Side-chain replacements in a nanobody against an SRPBCC domain protein

The target was an SRPBCC domain-containing protein from Gammaproteobacteria, possibly a single domain of it. Every structure and binding outcome here was computed, not measured.

Target: MPSLNKPTLLLFALLCLNPVSANARVLEQSAAGFVIEIAAEADQPVAASYQQFLRVGEWWDGQHSWFGNADNFYIEPRAGGCFCEVDGDQQVQHMRVVYVEPNKEIRMLGGLGPLQMMAVHGAMSWTFTSGQDGQTLILHRYAVSGYHKDGLDKLAAIVDQVQSAQVERLVHRLANTSLKQADQ

Starting nanobody: EVQLVESGGGLVEAGGSLRLSCVASGLAYSRRPMAWFRQVPGQEREFVSHIGADGTYTYYADSVKGRFTISRDNAKNAMYLQMNELKPDDTAVYYCAASRRPWGLYVYADEYSFWGQGTQVTVSS

Structure prediction before any mutation:
């Protein structure tokens, strides 16, 4: 007689998840590599969201840099372009841009940041799609493969955490820009 | 040259607490990522916790999450590990480690360039 379970089940159903601006997960991991995927919503149309993404120095966390200042970062949105960091004579190419569809998708290759010094390859994409309410649906994917003697799977969770924080900074920047730019 | 010195280890009963300290000397050491590792004889070093250069990013191994808290005081060139609800399985030599790079890989021991001598933590059942 399962008649008493309905009220209990309804109470659990009312424990809804908090609203989330980003959903992150490790899709695959092994000693040979990992794939992460982060989905988020931004409170701007795709054109504005894509242009804000390109101005990476305005939202990137400067703690995740070689030279200590997010303003040193830039993205050249063209095939063969650079996702780079430059401070005076010091410079690094974090990733190489290999595909651009304005307002829709950009793809990059490389080991971002400290992954650059490892025997790995990386493939990263950012996609921007219009949502039903005119917002942007952002999908960030990063696949890394190669070799480390202790296995690359150990990096999956921390890379996911760090990349999620960067996506959240972009979303937060877009939300603040919307609030500040009422007449823009 | 960076030198790291741990202190605060000792013998404690299960359920107890200890606070480990790591002090850097011989070179100003702000703005480097730091970590705690631990090692049981006959096993490889195990990652415990990581803290970013300004203290705003922290990461914990699953086995210690919720019980251990990492922090740092860059004015004193010091890092700390508050260990609560200690278990016999936490018995190990604890090492502090520092990266030579400002942006690092947080879980691999071989990515840290500077190490202390270690401090013994023993948790009795």
């Amino acid at each position: 007689m399962p008649s008493l379970n309905k009220p209990t089940l309804l109470l659990f159903a009312l424990l809804c998840l908090n609203p989330v601006s980003a959903n992150a997960r490790v899709l695959e991991q092994s000693a040979a590599g990992f794939v992460i995927e982060i989905a988020a919503e931004a409170d701007q149309p795709v054109a504005a969201s894509y242009q804000q993404f390109l101005r990476v120095g305005e939202w990137w966390d400067g703690q995740h840099s070689w030279f200590g200042n997010a303003d040193n970062f830039y993205i050249e949105p063209r095939a063969g372009g650079c996702f780079c960091e430059v401070d005076g004579d010091q410079q690094v190419q974090h990733m190489r841009v290999v595909y651009v569809e304005p307002n829709k998708e950009i793809r990059m290759l490389g080991g971002l940041g400290p992954l650059q010094m490892m025997a790995v390859h990386g493939a990263m994409s950012w996609t921007f799609t219009s949502g039903q309410d005119g917002q942007t649906l952002i999908l960030h994917r990063y696949a890394v493969s190669g070799y480390h003697k202790d296995g690359l799977d150990k990096l999956a969770a921390i890379v996911d955490q760090v990349q999620s924080a960067q996506v959240e900074r972009l979303v937060h920047r877009l939300a603040n820009t919307s609030l500040k730019q009422a007449d823009q | 040259e960076v030198q790291l010195v741990e202190s605060g280890g000792g013998l404690v009963e299960a359920g107890g607490s200890l606070r480990l300290s790591c002090v850097a000397s011989g070179l100003a050491y702000s703005r480097r990522p730091m970590a705690w590792f631990r090692q049981v004889p006959g096993q490889e070093r195990e990652f415990v916790s990581h803290i970013g250069a300004d203290g705003t990013y922290t990461y914990y191994a699953d086995s210690v999450k919720g019980r251990f808290t990492i922090s740092r005081d860059n004015a004193k060139n010091a890092m700390y590990l508050q260990m609560n609800e200690l278990k016999p399985d936490d018995t190990a030599v604890y090492y502090c480690a520092a990266s030579r790079r400002p942006w690092g890989l947080y879980v691999y021991a071989d990515e840290y360039s500077f190490w202390g001598q270690g401090t013994q933590v023993t948790v009795s059942s």

Residues are numbered sequentially along each chain, not by an antibody scheme. The binder initially sat on the target through its CDR2 and CDR3 loops. In CDR2, D54 and T56 hydrogen-bonded to target Q63, and Y57 to target D61. In CDR3, W103 packed among target H64, S65, W66, H94 and L112–P114, while residues 105–108 reached the helix carrying target K154, L155 and I158. Each variant was compared with the reference, the best design up to that point.

1. Should D54→R/R100→K be adopted, the model predicted, the target would be held more weakly. Binder D54 had hydrogen-bonded to target Q63, while R100 had no steady contact. The variant could not be placed reliably, leaving the cause uncertain, and the starting design remained the reference.

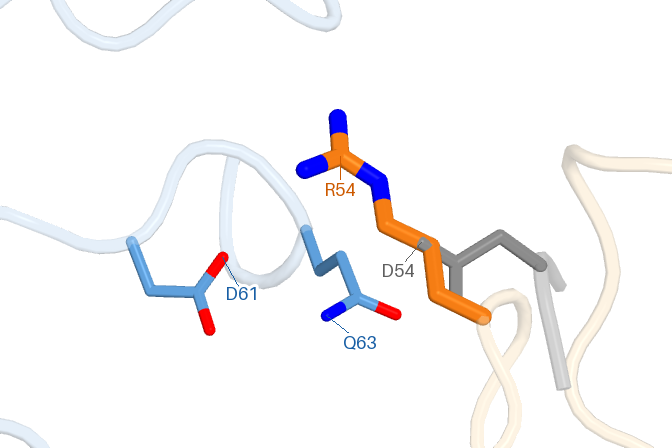
D54→R beside target D61 and Q63, with the old side chain gray, the new one orange and target residues blue. These views use one predicted model apiece and draw its polar contacts as dashes; a bond that most other predictions lack is treated as absent in the text.

2. G52→S/T56→S/P102→L on the binder sent predicted binding up, and this became the reference. Binder L102 packed against target Q63, whereas proline had rested on W66. Both serines only grazed Q63, and the hydrogen bonds to it from positions 54 and 56 disappeared. These contacts did not readily explain the gain.

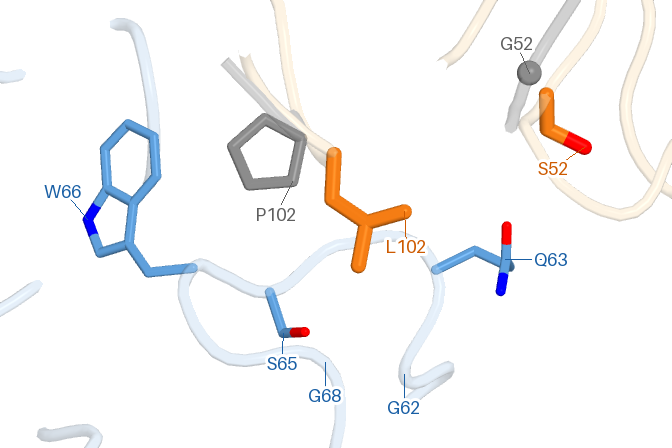
P102→L and G52→S near target Q63, S65 and W66.

3. With Y57→F/Y108→L, the binder likely ranked above the reference, and both replacements were kept. Y57 had been resting on target H64, and phenylalanine also reached Q161 and V162 on the helix. L108 retained target H148 and L155 but gave up tyrosine's contacts with D150, K154 and the G151 backbone. Elsewhere, the backbone of binder A53 gained a hydrogen bond to target Q63. Nonpolar side chains may have suited these partly hydrophobic surfaces better.

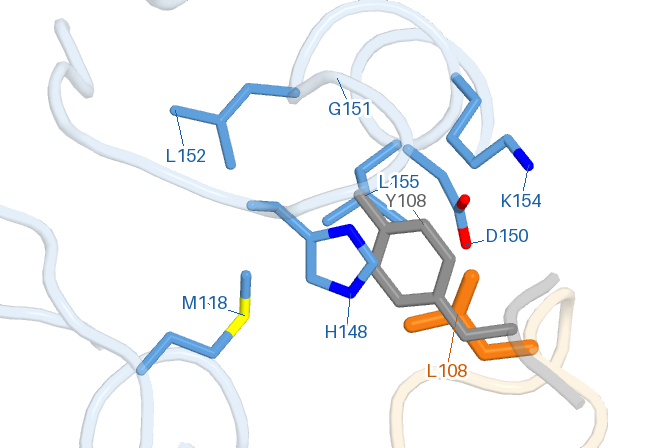
Y108→L among target H148, D150, K154 and L155.

4. The S99→G/V107→I variant was a stronger predicted binder than the reference and took its place. Neither residue at binder position 99 made steady contact. V107 had touched target I158, and isoleucine, one carbon larger, spanned both L155 and I158. Better hydrophobic filling was a plausible cause, although glycine could also have altered the loop.

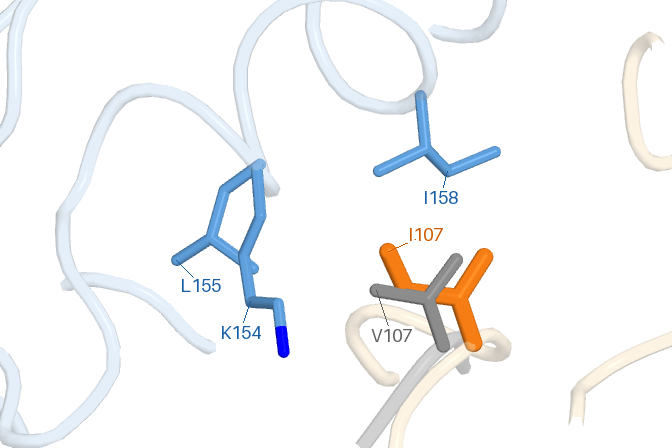
V107→I beside target K154, L155 and I158.

5. With Y59→W/L102→I/Y106→S, the binder appeared in the model to bind much less tightly, and the reference stayed. W59 kept tyrosine's contacts with target A157, I158 and Q161, and I102 packed on Q63, which leucine by now only brushed. Binder Y106 had hydrogen-bonded to target H64 and packed against H64, I158 and V162, whereas serine merely skimmed I158. Losing that bridge from loop to helix was the likeliest cost.

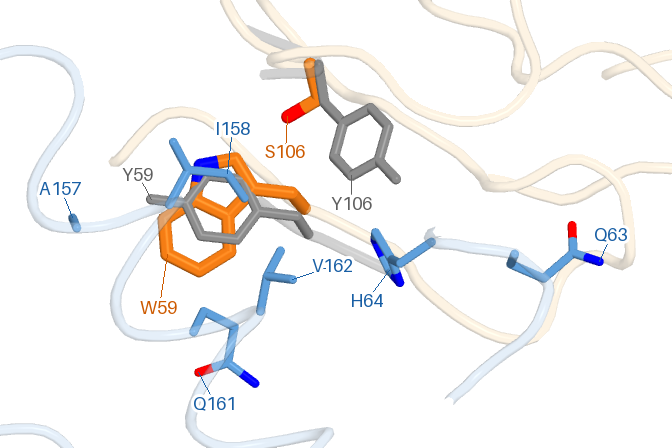
Y59→W and Y106→S with target H64, A157, I158, Q161 and V162.

6. Were F57→G/L102→Q adopted, the target was expected to be held far more weakly, so neither was kept. The ring of binder F57 had covered target H64, I158, Q161, V162 and A165, and glycine made no lasting contact. Q102, like leucine, touched the target only lightly. Binder Y106 also lost its hydrogen bond, suggesting that the two rings supported each other.

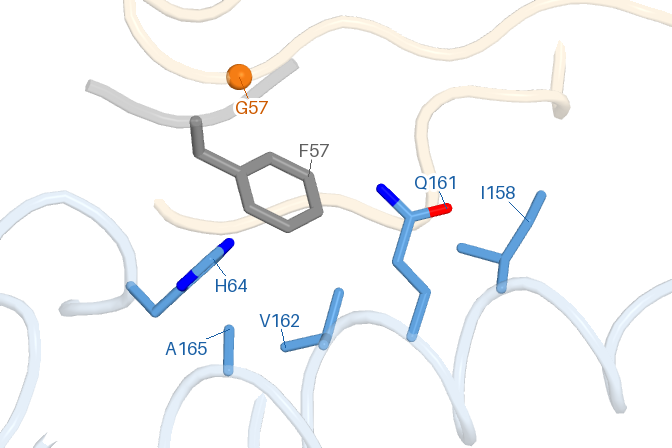
F57→G facing target H64, I158, Q161, V162 and A165.

7. Y59→H/L102→I/Y106→L brought predicted binding down, and the reference stood. H59 still packed on target A157 and I158 and hydrogen-bonded to Q161, while I102 again met Q63. L106 had no steady contact, so hydrophobicity alone seemed unable to replace tyrosine's reach and hydroxyl.

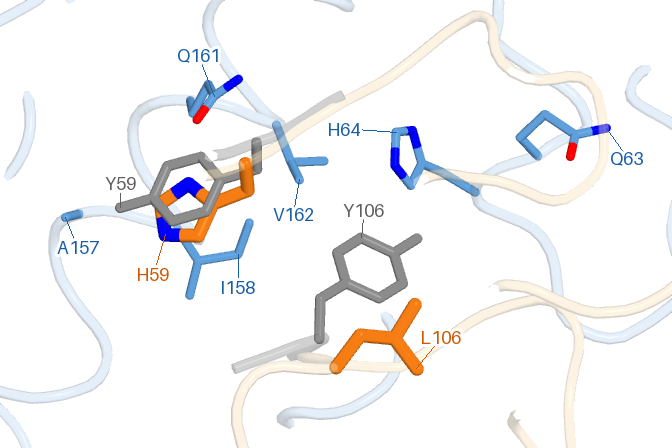
Y59→H and Y106→L near target H64, A157, I158 and Q161.

8. With Y106→I/I107→T, the binder likely ranked far below the reference, and the pair was dropped. I106 kept target I158 but lost H64 and V162. The smaller, more polar T107 lost both L155 and I158. Together they probably left the helix's hydrophobic face poorly covered.

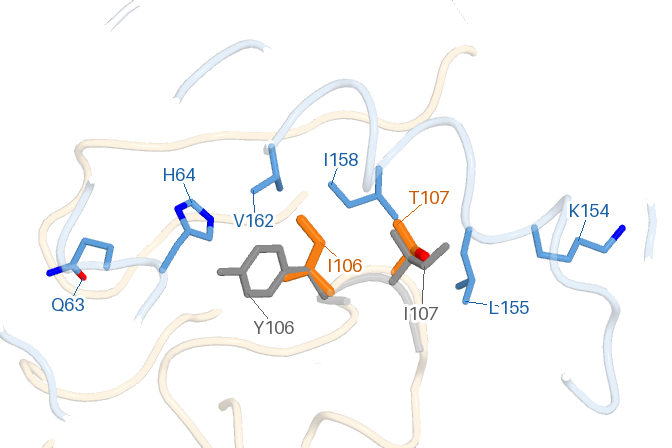
Y106→I and I107→T with target H64, L155, I158 and V162.

9. The G104→Y/Y106→T variant was predicted to be a much weaker binder and was set aside. Y104, like glycine, only grazed target P114, and T106 kept just a light touch on I158. Binder W103 gained a backbone hydrogen bond with target S65 and contact with F73, but these apparently did not compensate.

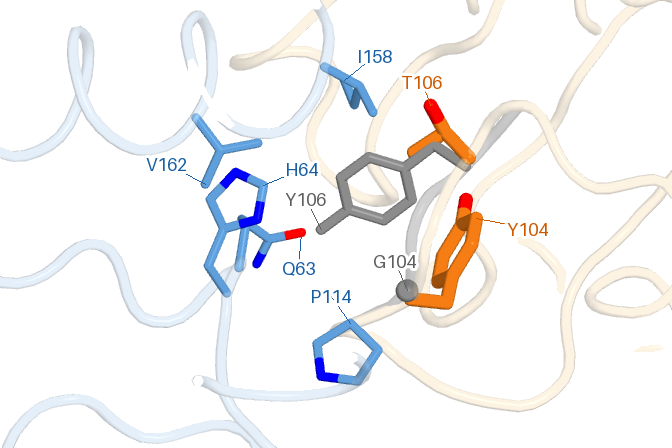
G104→Y and Y106→T near target H64, P114, I158 and V162.

10. With L102→V/Y106→D, the modelled binder appeared to bind less tightly, leaving the reference unchanged. V102 packed on target Q63, but D106 lost H64 and V162 and scarcely reached I158. A short, charged side chain seemed a poor substitute for the ring, though the decline was smaller than in the serine and threonine variants, for reasons the contacts did not reveal.

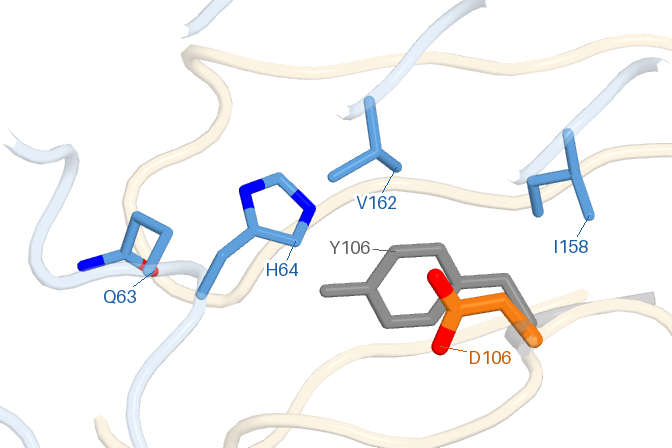
Y106→D beside target H64, I158 and V162.

11. If D54→P/I107→N/L108→D were adopted, the computed hold on the target would be far weaker, and they were not retained. No dependable pose emerged. Binder D54 had made a backbone hydrogen bond to target Q63, I107 and L108 had both packed on L155, and I107 also on I158. Proline lacks a backbone NH, and polar groups suit aliphatic surfaces poorly, so any of these changes might have contributed.

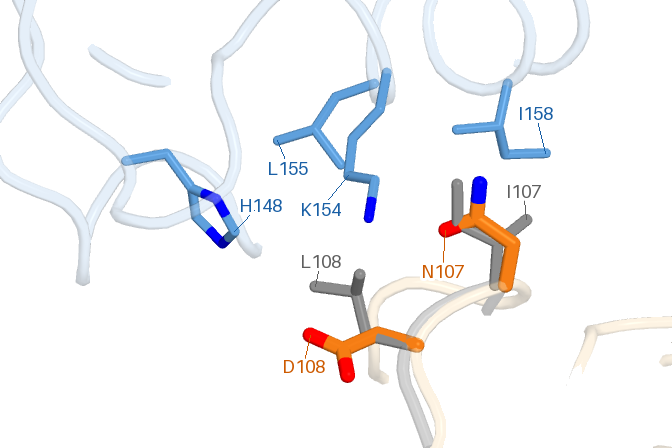
I107→N and L108→D, overlaid on the reference's pose, with target H148, L155 and I158.

12. Y59→Q/I107→L took predicted binding sharply down, so the reference was kept. Both new residues touched only target I158: Q59 lost A157 and Q161, and L107 lost L155. Leucine and isoleucine are the same size, so branching may have mattered, though the missing ring at 59 could equally explain the decline.

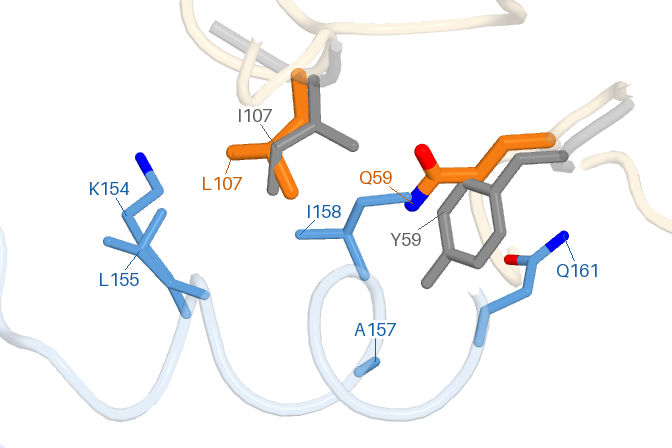
Y59→Q and I107→L along target L155, A157, I158 and Q161.

13. With D54→E/F57→Y/Y59→T, the binder likely ranked far below the reference and did not replace it. E54 preserved aspartate's contacts with target Q63. Y57 hydrogen-bonded to target D61 and kept H64 and A165, but left I158, Q161 and V162, while T59 retained only I158. Binder S52 and S56 gained hydrogen bonds to Q63, yet the added polar contacts seemed not to offset the lost helix packing.

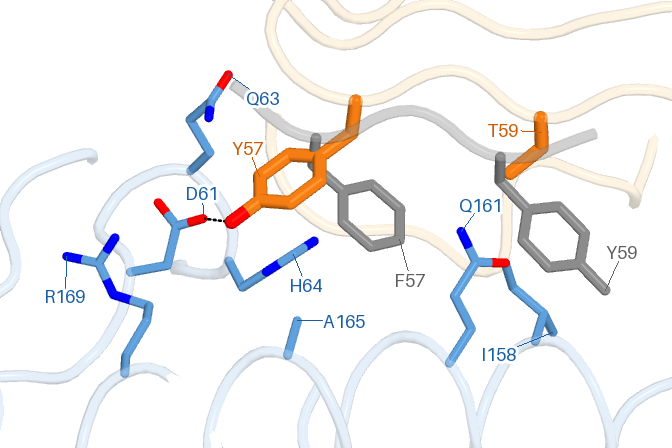
F57→Y and Y59→T with target D61, H64, I158, Q161 and A165.

14. The L102→F/Y106→R variant was computed to be a far weaker binder and was discarded. Its placement was too uncertain to assign contacts. Phenylalanine may have crowded the target's G62–G68 loop, which leucine had only skirted, and arginine may have fitted poorly against target I158 and V162, where tyrosine had packed.

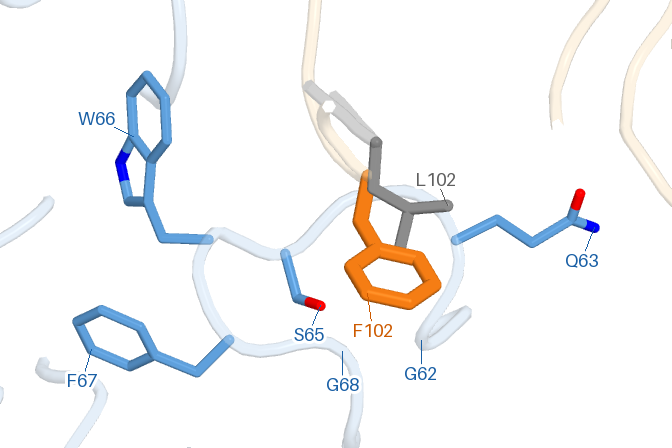
L102→F beside target G62, Q63, S65 and G68.

15. With F57→T/T58→Q, the binder appeared in the prediction to bind much less tightly, and the reference held. Position 58 went from brushing target Q161 to forming a backbone hydrogen bond with it. T57, however, kept none of phenylalanine's contacts. As with glycine, a small residue apparently could not span the gap between target H64 and the helix.

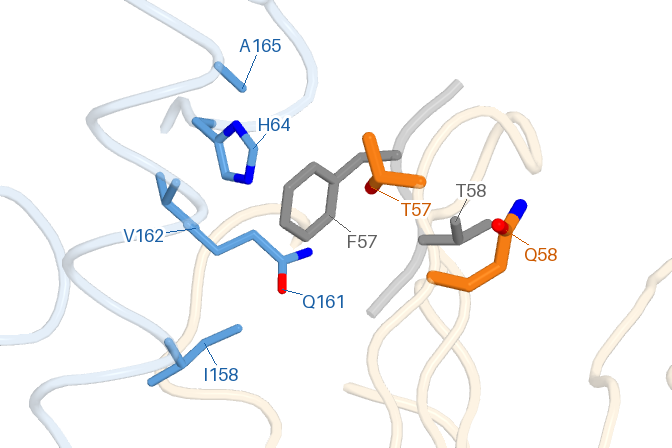
F57→T and T58→Q near target H64, Q161, V162 and A165.

16. Should Y59→E/L102→R be adopted, the model indicated, the target would be held far more weakly, so these too were dropped. No reliable pose was found. Glutamate removed the ring that had lain on target A157, I158 and Q161, and arginine put a long, charged chain where leucine had lightly touched the G62–G68 loop. Either could have been responsible.

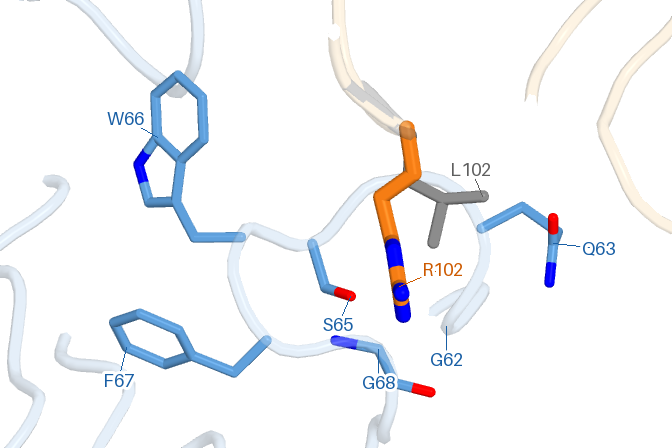
L102→R beside target G62, Q63, S65 and G68.

The best design overall was variant 4, carrying G52→S/T56→S/Y57→F/S99→G/P102→L/V107→I/Y108→L. It was predicted to bind far better than the start, with a confidently modelled interface.

Final nanobody: EVQLVESGGGLVEAGGSLRLSCVASGLAYSRRPMAWFRQVPGQEREFVSHISADGSFTYYADSVKGRFTISRDNAKNAMYLQMNELKPDDTAVYYCAAGRRLWGLYILADEYSFWGQGTQVTVSS

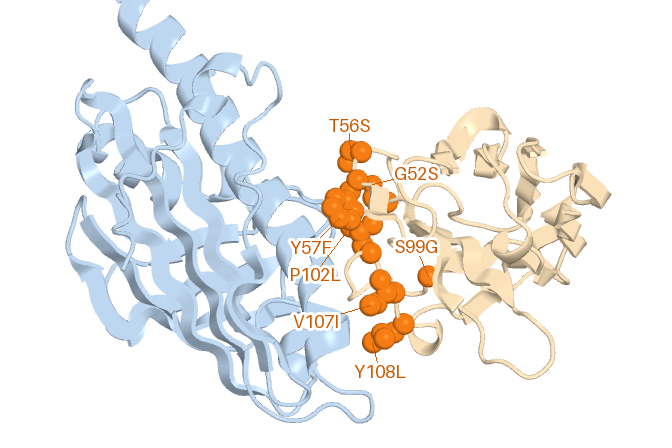
The final complex, with the target pale blue, the binder pale orange and side chains that differ from the start as orange spheres.

For this target, the predictions favored broad aromatic and aliphatic cover of the L155–A165 helix and the neighboring H64 loop. On the binder, that meant phenylalanine at 57 and tyrosine at 106 bridging the two, tyrosine at 59 along the helix, and I107 and L108 against target L155. Binder W103 lay between the target's H64 and P114 regions, flanked by R101 on target W66 and L105 on P114 and L155, though none of the three was varied. Binder residues 52–54 held target Q63 through packing and backbone hydrogen bonds.

The predictions disfavored variants that removed the ring at 57, 59 or 106, made 107 or 108 polar, or put phenylalanine or arginine at 102. Extra hydrogen bonds did not make up for lost packing. Because replacements always came in groups, each of these position-by-position preferences remained an inference.